How a two-helix minibinder's predicted grip on an acyl carrier protein responds to mutation

The target is acyl carrier protein from Lachnospiraceae, a member of a family that carries growing acyl chains during fatty acid synthesis. No laboratory measurement stands behind what follows: the structures are modelled, and each effect was called from how favorably a structure prediction model rated the interface.

Target sequence: MILDDIKEIINETFKINKEIIEMGTPLYNGGLNLNSIQLLELTVSIEEYYEKEFNPDDLTEENFSNVEKLCQLIEEKLL

Starting binder sequence: NAKELYKTLKAMLRILRELYAIVAEAEGDDDDDDDDSEEILEAIEELEEELDPLVKTIFKEQSEDDQ

Folding the sequences together gives this model.
Amino acid sequence: MILDDIKEIINETFKINKEIIEMGTPLYNGGLNLNSIQLLELTVSIEEYYEKEFNPDDLTEENFSNVEKLCQLIEEKLL
Amino acid sequence: NAKELYKTLKAMLRILRELYAIVAEAEGDDDDDDDDSEEILEAIEELEEELDPLVKTIFKEQSEDDQ
């Protein structure tokens, strides 16, 4: 499950409790409140986890707005 | 272009992660070496200041404005 993978990655990268991470949880401007550098850290951690690289054209504010959008991006573009 | 920028930003992030690890190790066991930690913290701040607008460029949009 991609959601379970994302929860693990966020927990290991940022020490954030997996229990507060849900599909609707915002990554920035609320929710996890990640800043721009932390969003890049998350991106790199995801790439290392799946051993795949994102196309930077897909790294947009919309795709990283919440956990659900991030999971959709991974499923459609990364995997 | 965005692909070269992305590669550069990842390389800079790796450097930043190494600096954080050095500071975390100094604080984890002993926090008696303030001079070395201060220089590393200053380098971290400079890298973050340079990284922040560049990362925002990646996540906002790919369009380039004329100068």
């Amino acid at each position: 499950m991609i959601l379970d993978d994302i929860k693990e990655i966020i927990n290991e990268t940022f020490k954030i409790n997996k229990e507060i991470i849900e599909m609707g949880t915002p990554l920035y401007n609320g929710g996890l409140n990640l800043n721009s550098i932390q969003l890049l850290e998350l991106t790199v951690s995801i790439e290392e986890y799946y051993e795949k690289e994102f196309n930077p054209d897909d790294l947009t504010e919309e795709n990283f707005s919440n956990v659900e959008k991030l999971c959709q991006l991974i499923e459609e573009k990364l995997l | 272009n965005a692909k070269e920028l992305y590669k550069t930003l990842k390389a800079m992030l790796r450097i930043l992660r190494e600096l954080y690890a050095i500071v975390a190790e100094a604080e984890g066991d002993d926090d008696d070496d303030d001079d070395d930690s201060e220089e590393i913290l200053e380098a971290i701040e400079e890298l973050e200041e340079e990284l922040d607008p560049l990362v925002k460029t990646i996540f906002k949009e790919q369009s380039e404005d004329d100068q």

The starting design was a 67-residue minibinder with two helices joined by a very acidic loop. In the model, both helices lay against the target. On helix 1, binder Tyr6 rested on target Leu40, Thr43, Pro56 and Leu59 and hydrogen-bonded to Glu47. Binder Lys10 formed salt bridges with target Glu47 and Glu53, while binder Arg14 and Arg17 paired with Glu48. On helix 2, binder Leu51 and Val55 covered target Ile37 and Leu40, and binder Phe59 sat among Leu39, Leu59 and Phe64. The target therefore offered a greasy strip bordered by acidic residues. This design was the first baseline, and each variant was compared with the best design so far.

The first variant carried F59Q, on helix 2. Per the model, binding after this mutation moved sharply downward relative to the baseline, which stayed in place. Phe59 had been packed against target Leu39, Leu59 and Phe64. The model gave no trustworthy placement for the variant, so its new contacts cannot be read. A likely reason for the drop is that glutamine puts a polar group where the target is nonpolar.

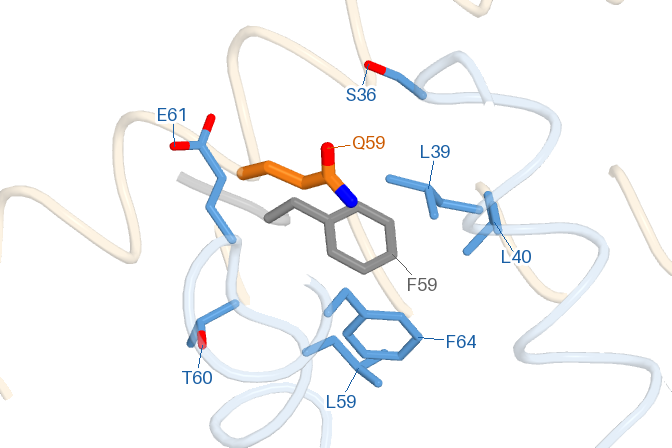
F59Q, with the old side chain in gray, the new one in orange and target residues, including Leu39, Leu59 and Phe64, in blue. Throughout, dashed lines are the polar contacts of just the one model drawn; only those that persist from model to model count as bonds in the text.

The next variant carried I58F, one position earlier on helix 2. Taken alone, it was predicted to bind the target more tightly than the baseline, and it became the new baseline. Ile58 had touched only target Leu59; Phe58 reached both Pro56 and Leu59. The added nonpolar contact may account for the gain, although nearby contacts shifted too: binder Asp52 gained a backbone hydrogen bond to target Ser36, and Tyr6 lost its contact with Leu40.

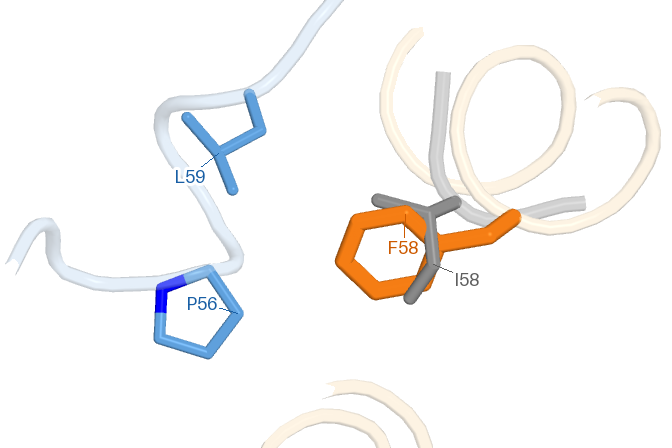
I58F beside target Pro56 and Leu59.

Then came L41Q, near the start of helix 2. For the binder in complex with the target, this was a predicted affinity-neutral change, and the mutation was not kept. Neither Leu41 nor Gln41 had a lasting contact with the target, which fits the flat result. The only recorded loss was a contact between binder Ser63 and target Glu61.

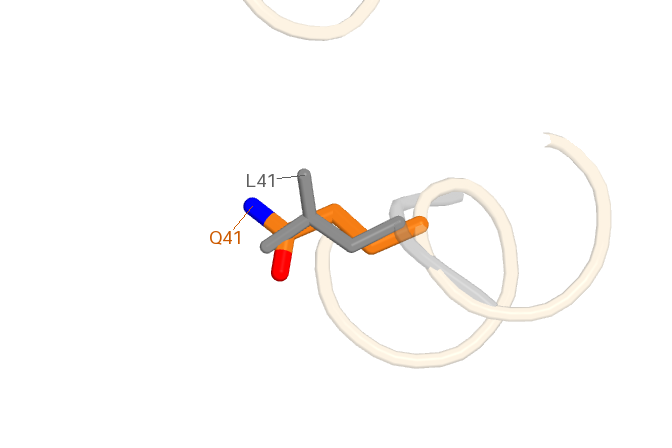
L41Q, at a position with no target residue close enough to draw.

The following variant combined L9M on helix 1 with F59Y on helix 2. Per the model, binding after the pair moved neither up nor down relative to the baseline, which was retained. Residue 9 only grazed target Leu40 before and after. Tyr59 kept the contacts of Phe59 with Leu39, Leu59, Thr60 and Phe64, and added hydrogen bonds to target Thr43 and, through its backbone, to the backbone of Glu61. Those additions brought no predicted net gain, perhaps because the aromatic ring was already doing most of the work.

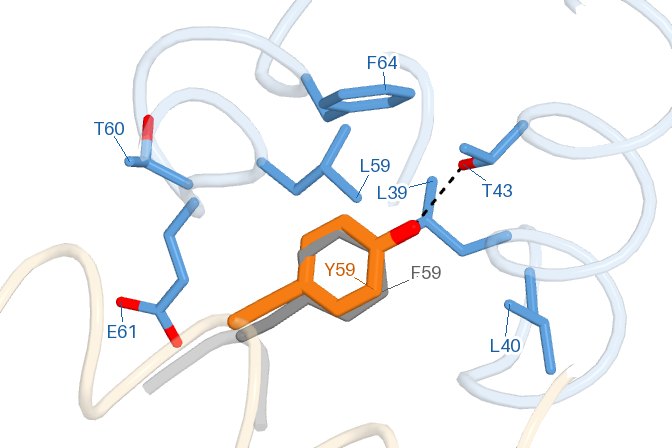
F59Y among target residues including Leu39, Thr43, Leu59 and Phe64.

L9M returned in the next variant, now with E38L and D66N, both on helix 2. Together, the three mutations were predicted to bind the target more tightly than the baseline, and all were carried forward. Met9 still only grazed target Leu40, and positions 38 and 66 had no lasting target contact before or after. Binder Leu51 gained contact with Leu40, while Lys3 lost Pro56 and Phe59 lost Leu39. These contacts do not explain the gain, and it cannot be assigned to any one of the three.

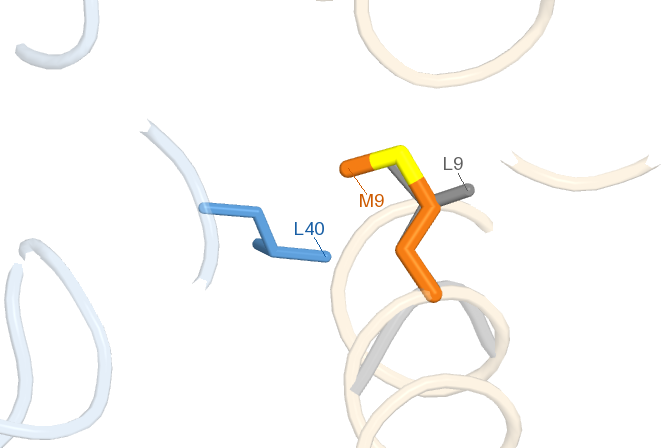
L9M beside target Leu40.

Next, L51E and V55L were made together on helix 2. For the binder in complex with the target, the pair was predicted to be a strongly affinity-reducing change, and the baseline stood. Leu51 had covered target Ile37 and Leu40, and Val55 had covered Ser36 and Leu40. The variant's pose was too uncertain to read. A charged glutamate is poorly suited to the nonpolar patch that Leu51 had occupied, which probably contributed, but V55L was never tested separately.

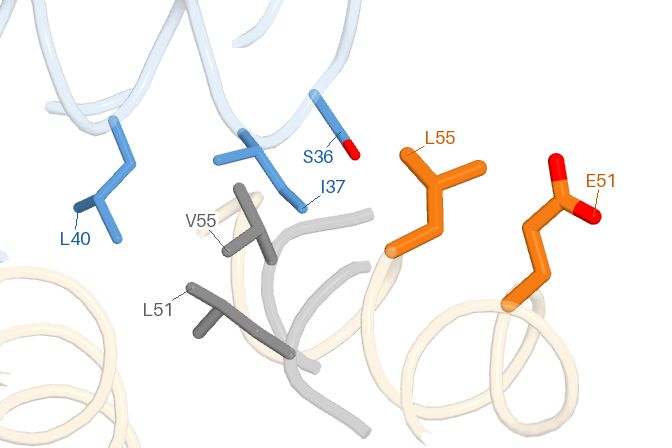
L51E and V55L, laid onto the earlier design's pose, near target Ser36, Ile37 and Leu40.

The next variant carried L13M, in the middle of helix 1. Per the model, binding after it moved neither up nor down relative to the baseline, and Leu13 was kept. Leucine had packed against target Leu40, Glu41 and Val44; methionine held all three and also reached Ile37. The two side chains are both nonpolar and similar in size, which may be why the exchange made little difference.

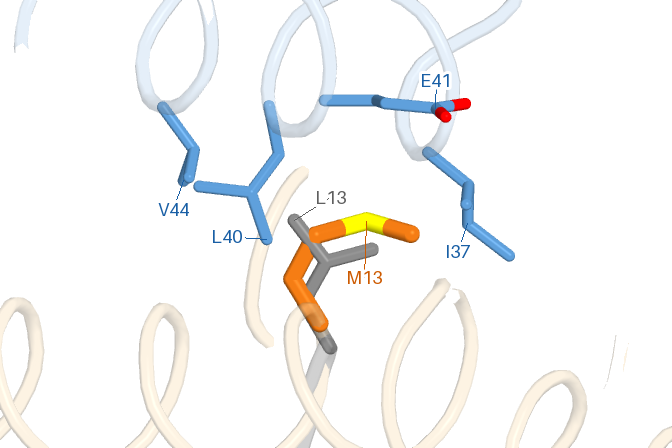
L13M beside target Ile37, Leu40, Glu41 and Val44.

E48R and Q62N, both on helix 2, followed as a pair. Together they were predicted to bind the target about as tightly as the baseline, and neither was adopted. Arg48 rested on target Ile37 just as Glu48 had. Gln62 had packed against Leu59 and Thr60, whereas the side chain of Asn62 hydrogen-bonded to the backbone of Pro56 and Leu59. The result shows only that the two changes together were neutral; opposing effects could be hidden.

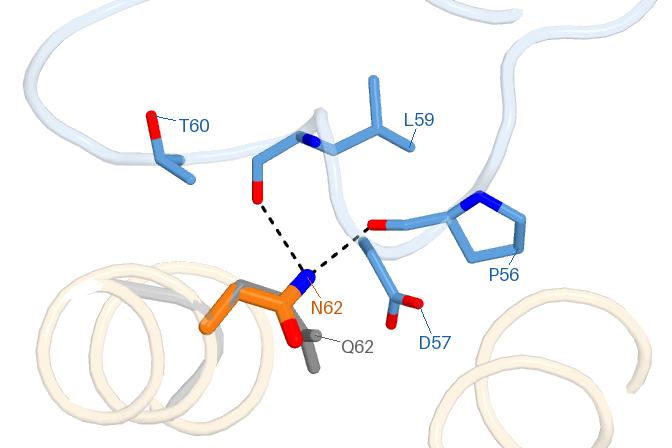
Q62N near target Pro56, Asp57, Leu59 and Thr60.

The next pair was K10H on helix 1 and F58Y on helix 2. For the binder in complex with the target, it was predicted to be a strongly affinity-reducing change, and the baseline held. Lys10 had made salt bridges with target Glu47 and Glu53; His10 kept only its contact with Val44. Tyr58 still covered Pro56 and Leu59, and its side chain gained a hydrogen bond to the backbone of Pro56. Losing a positive charge opposite two acids is a plausible cause, but the pair does not separate it from the change at 58.

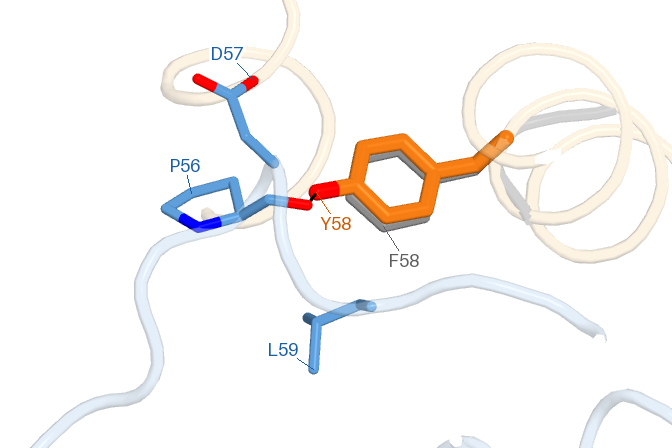
F58Y near target Pro56, Asp57 and Leu59.

Then Q62A and D65N were made, both near the end of helix 2. Per the model, binding after the pair moved upward relative to the baseline, and both were carried forward. Ala62 kept contact with target Thr60 but gave up Leu59, position 65 had no lasting contact either way, and Lys3 regained Pro56. The contacts do not clearly explain the gain, and the two mutations share it.

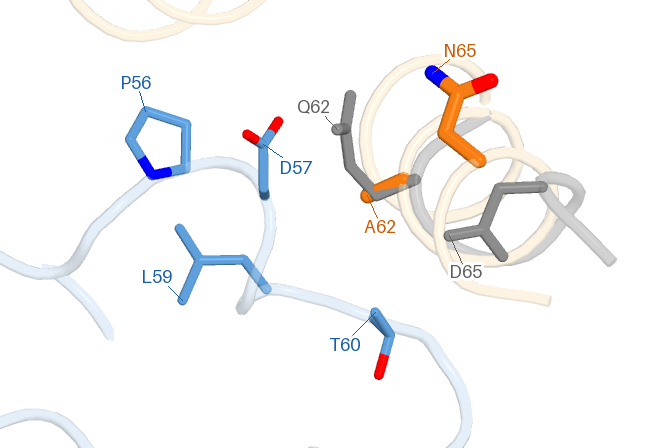
Q62A and D65N near target Pro56, Asp57, Leu59 and Thr60.

The next variant carried F58W. Taken alone, it was predicted to bind the target far less tightly than the baseline, so Phe58 remained. Trp58 still touched target Pro56 and Leu59, while Met9 lost Leu40. The bulkier tryptophan may be harder to accommodate here, though the listed contacts do not establish that.

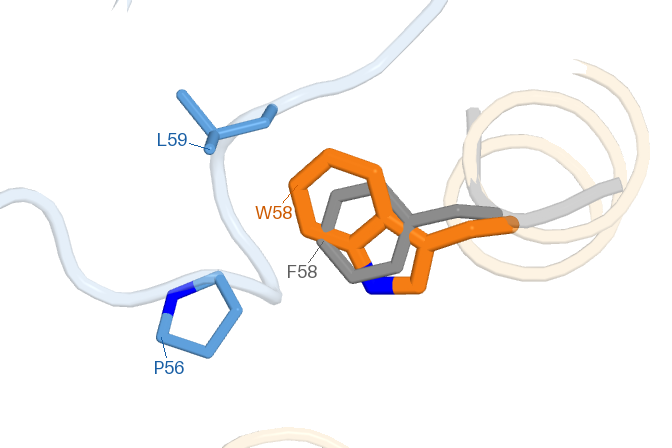
F58W beside target Pro56 and Leu59.

F58V tested the same position with a smaller side chain. For the binder in complex with the target, it was a predicted affinity-neutral change, and the baseline was unchanged. Val58 only brushed Pro56 and Leu59. Binder Phe59 gained contact with target Glu61 and Ala62 with Asp57, while Tyr6 lost Thr43 and Asp52 lost Ile37. Close contact at 58 is evidently not the whole story, and these shifts do not settle why.

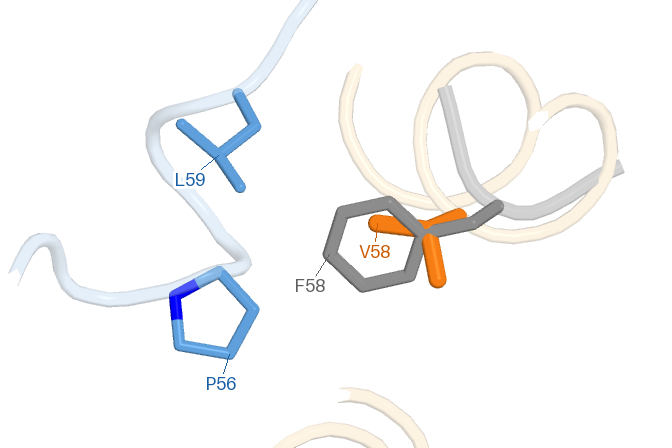
F58V beside target Pro56 and Leu59.

Y6F on helix 1 was then paired with F58Y. Per the model, binding after the pair moved sharply downward relative to the baseline, which was kept. Phe6 retained target Pro56 and Leu59 but lost Thr43 and Glu47, including the hydrogen bond to Glu47. Tyr58 again hydrogen-bonded to the backbone of Pro56, and Lys10 lost its salt bridge with Glu53. Removing the tyrosine hydroxyl explains the missing bond to Glu47, but not how much of the drop belongs to each mutation.

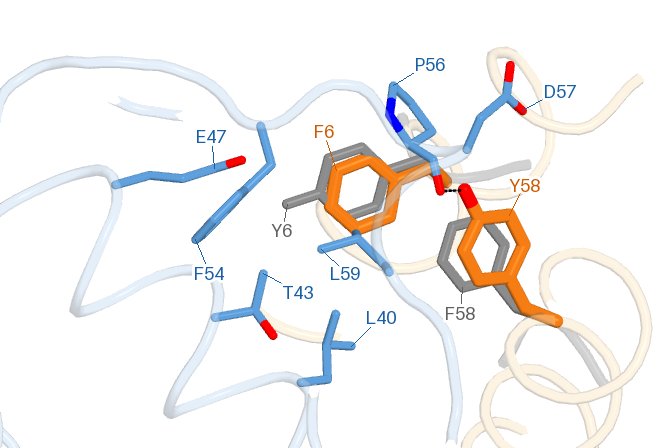
Y6F and F58Y near target residues including Thr43, Glu47, Pro56 and Leu59.

The next variant carried M9V on helix 1. Taken alone, it was predicted to bind the target less tightly than the baseline, and Met9 stayed. Both side chains packed against target Leu40, so the direct contact does not explain the loss. Elsewhere, Leu51 lost Leu40 and Asp52 lost Ser36 and Ile37, while Arg17 gained a hydrogen bond to Ser45.

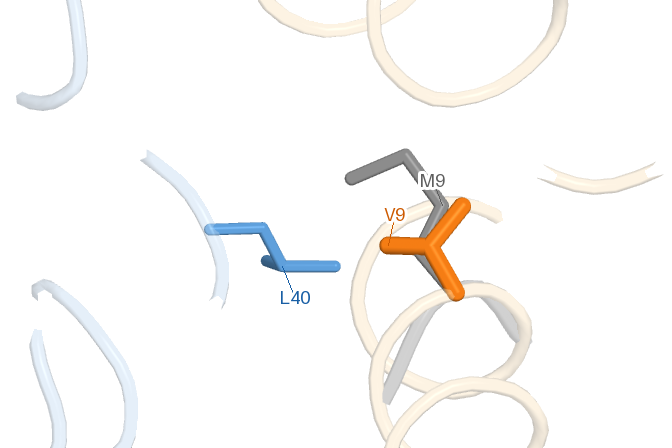
M9V beside target Leu40.

R17L, also on helix 1, came next. For the binder in complex with the target, it was a predicted affinity-neutral change, and Arg17 was retained. The arginine's salt bridges with target Glu41 and Glu48 disappeared, leaving Leu17 only grazing Glu41, while neighboring Leu16 gained contact with Ile37. That new nonpolar contact may have offset the lost charge pairing.

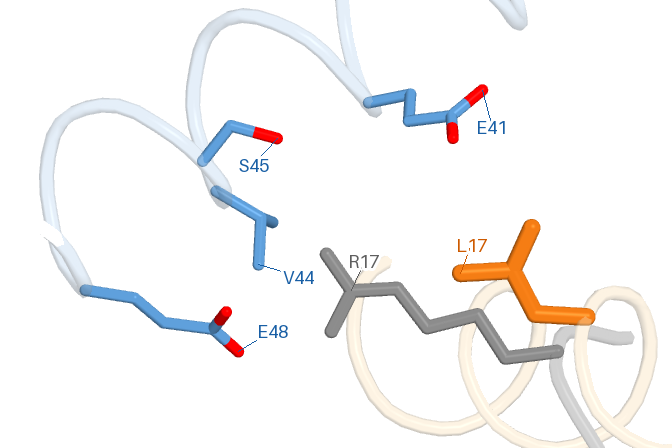
R17L near target Glu41, Val44, Ser45 and Glu48.

The last variant combined A2M, at the start of helix 1, with D30G in the acidic loop. Per the model, binding after the pair moved upward relative to the baseline, and both mutations were adopted. Residue 2 only skimmed target Pro56 and Asp57 before and after, position 30 had no lasting contact, and Lys3 lost Pro56. The contacts leave the gain unexplained.

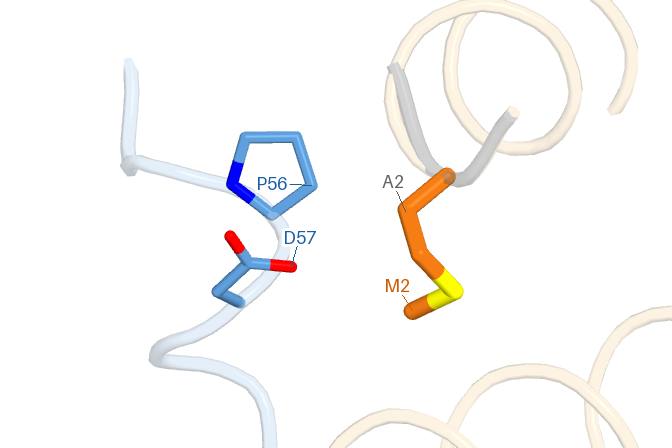
A2M near target Pro56 and Asp57.

That variant was the best design overall, and it was predicted to bind far better than the starting one.

Final binder sequence: NMKELYKTMKAMLRILRELYAIVAEAEGDGDDDDDDSLEILEAIEELEEELDPLVKTFFKEASENNQ

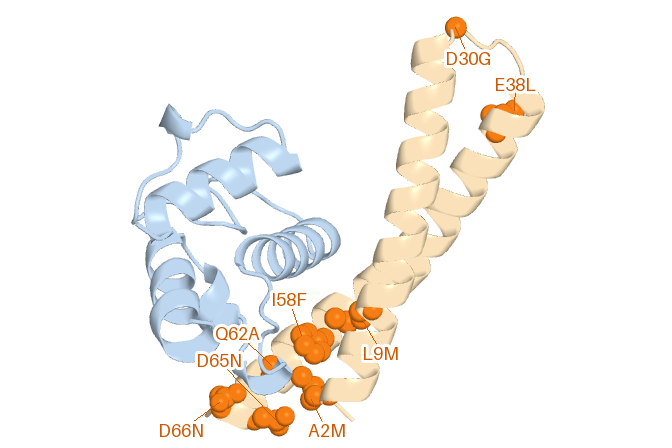
The whole final complex, with the target in pale blue, the binder in pale orange and the side chains that differ from the start as orange spheres.

What does this target want from a binder? The predictions favor a nonpolar face on helix 2, with Leu51 and Val55 over target Ile37 and Leu40, and an aromatic residue at 59 among Leu39, Leu59 and Phe64. Glutamine at 59 was strongly disfavored, while tyrosine there was tolerated alongside L9M. Glutamate at 51 is best avoided, though it was tested only with V55L. At 58, phenylalanine was favored over isoleucine, valine came out level with phenylalanine, and tryptophan fared far worse. Tyrosine at 58 appeared only in two poor pairs, so its own effect is unknown.

On helix 1, the predictions favor keeping Tyr6 and Lys10 facing target Glu47, with the caution that each was changed only alongside F58Y. Position 13 accepted either leucine or methionine over Leu40 and Val44, and methionine at 9 was favored over valine. Not every charge pair appeared essential, since replacing Arg17 cost nothing in the model. Finally, some gains came with mutations that barely met the target or missed it altogether, so contacts alone are an incomplete guide.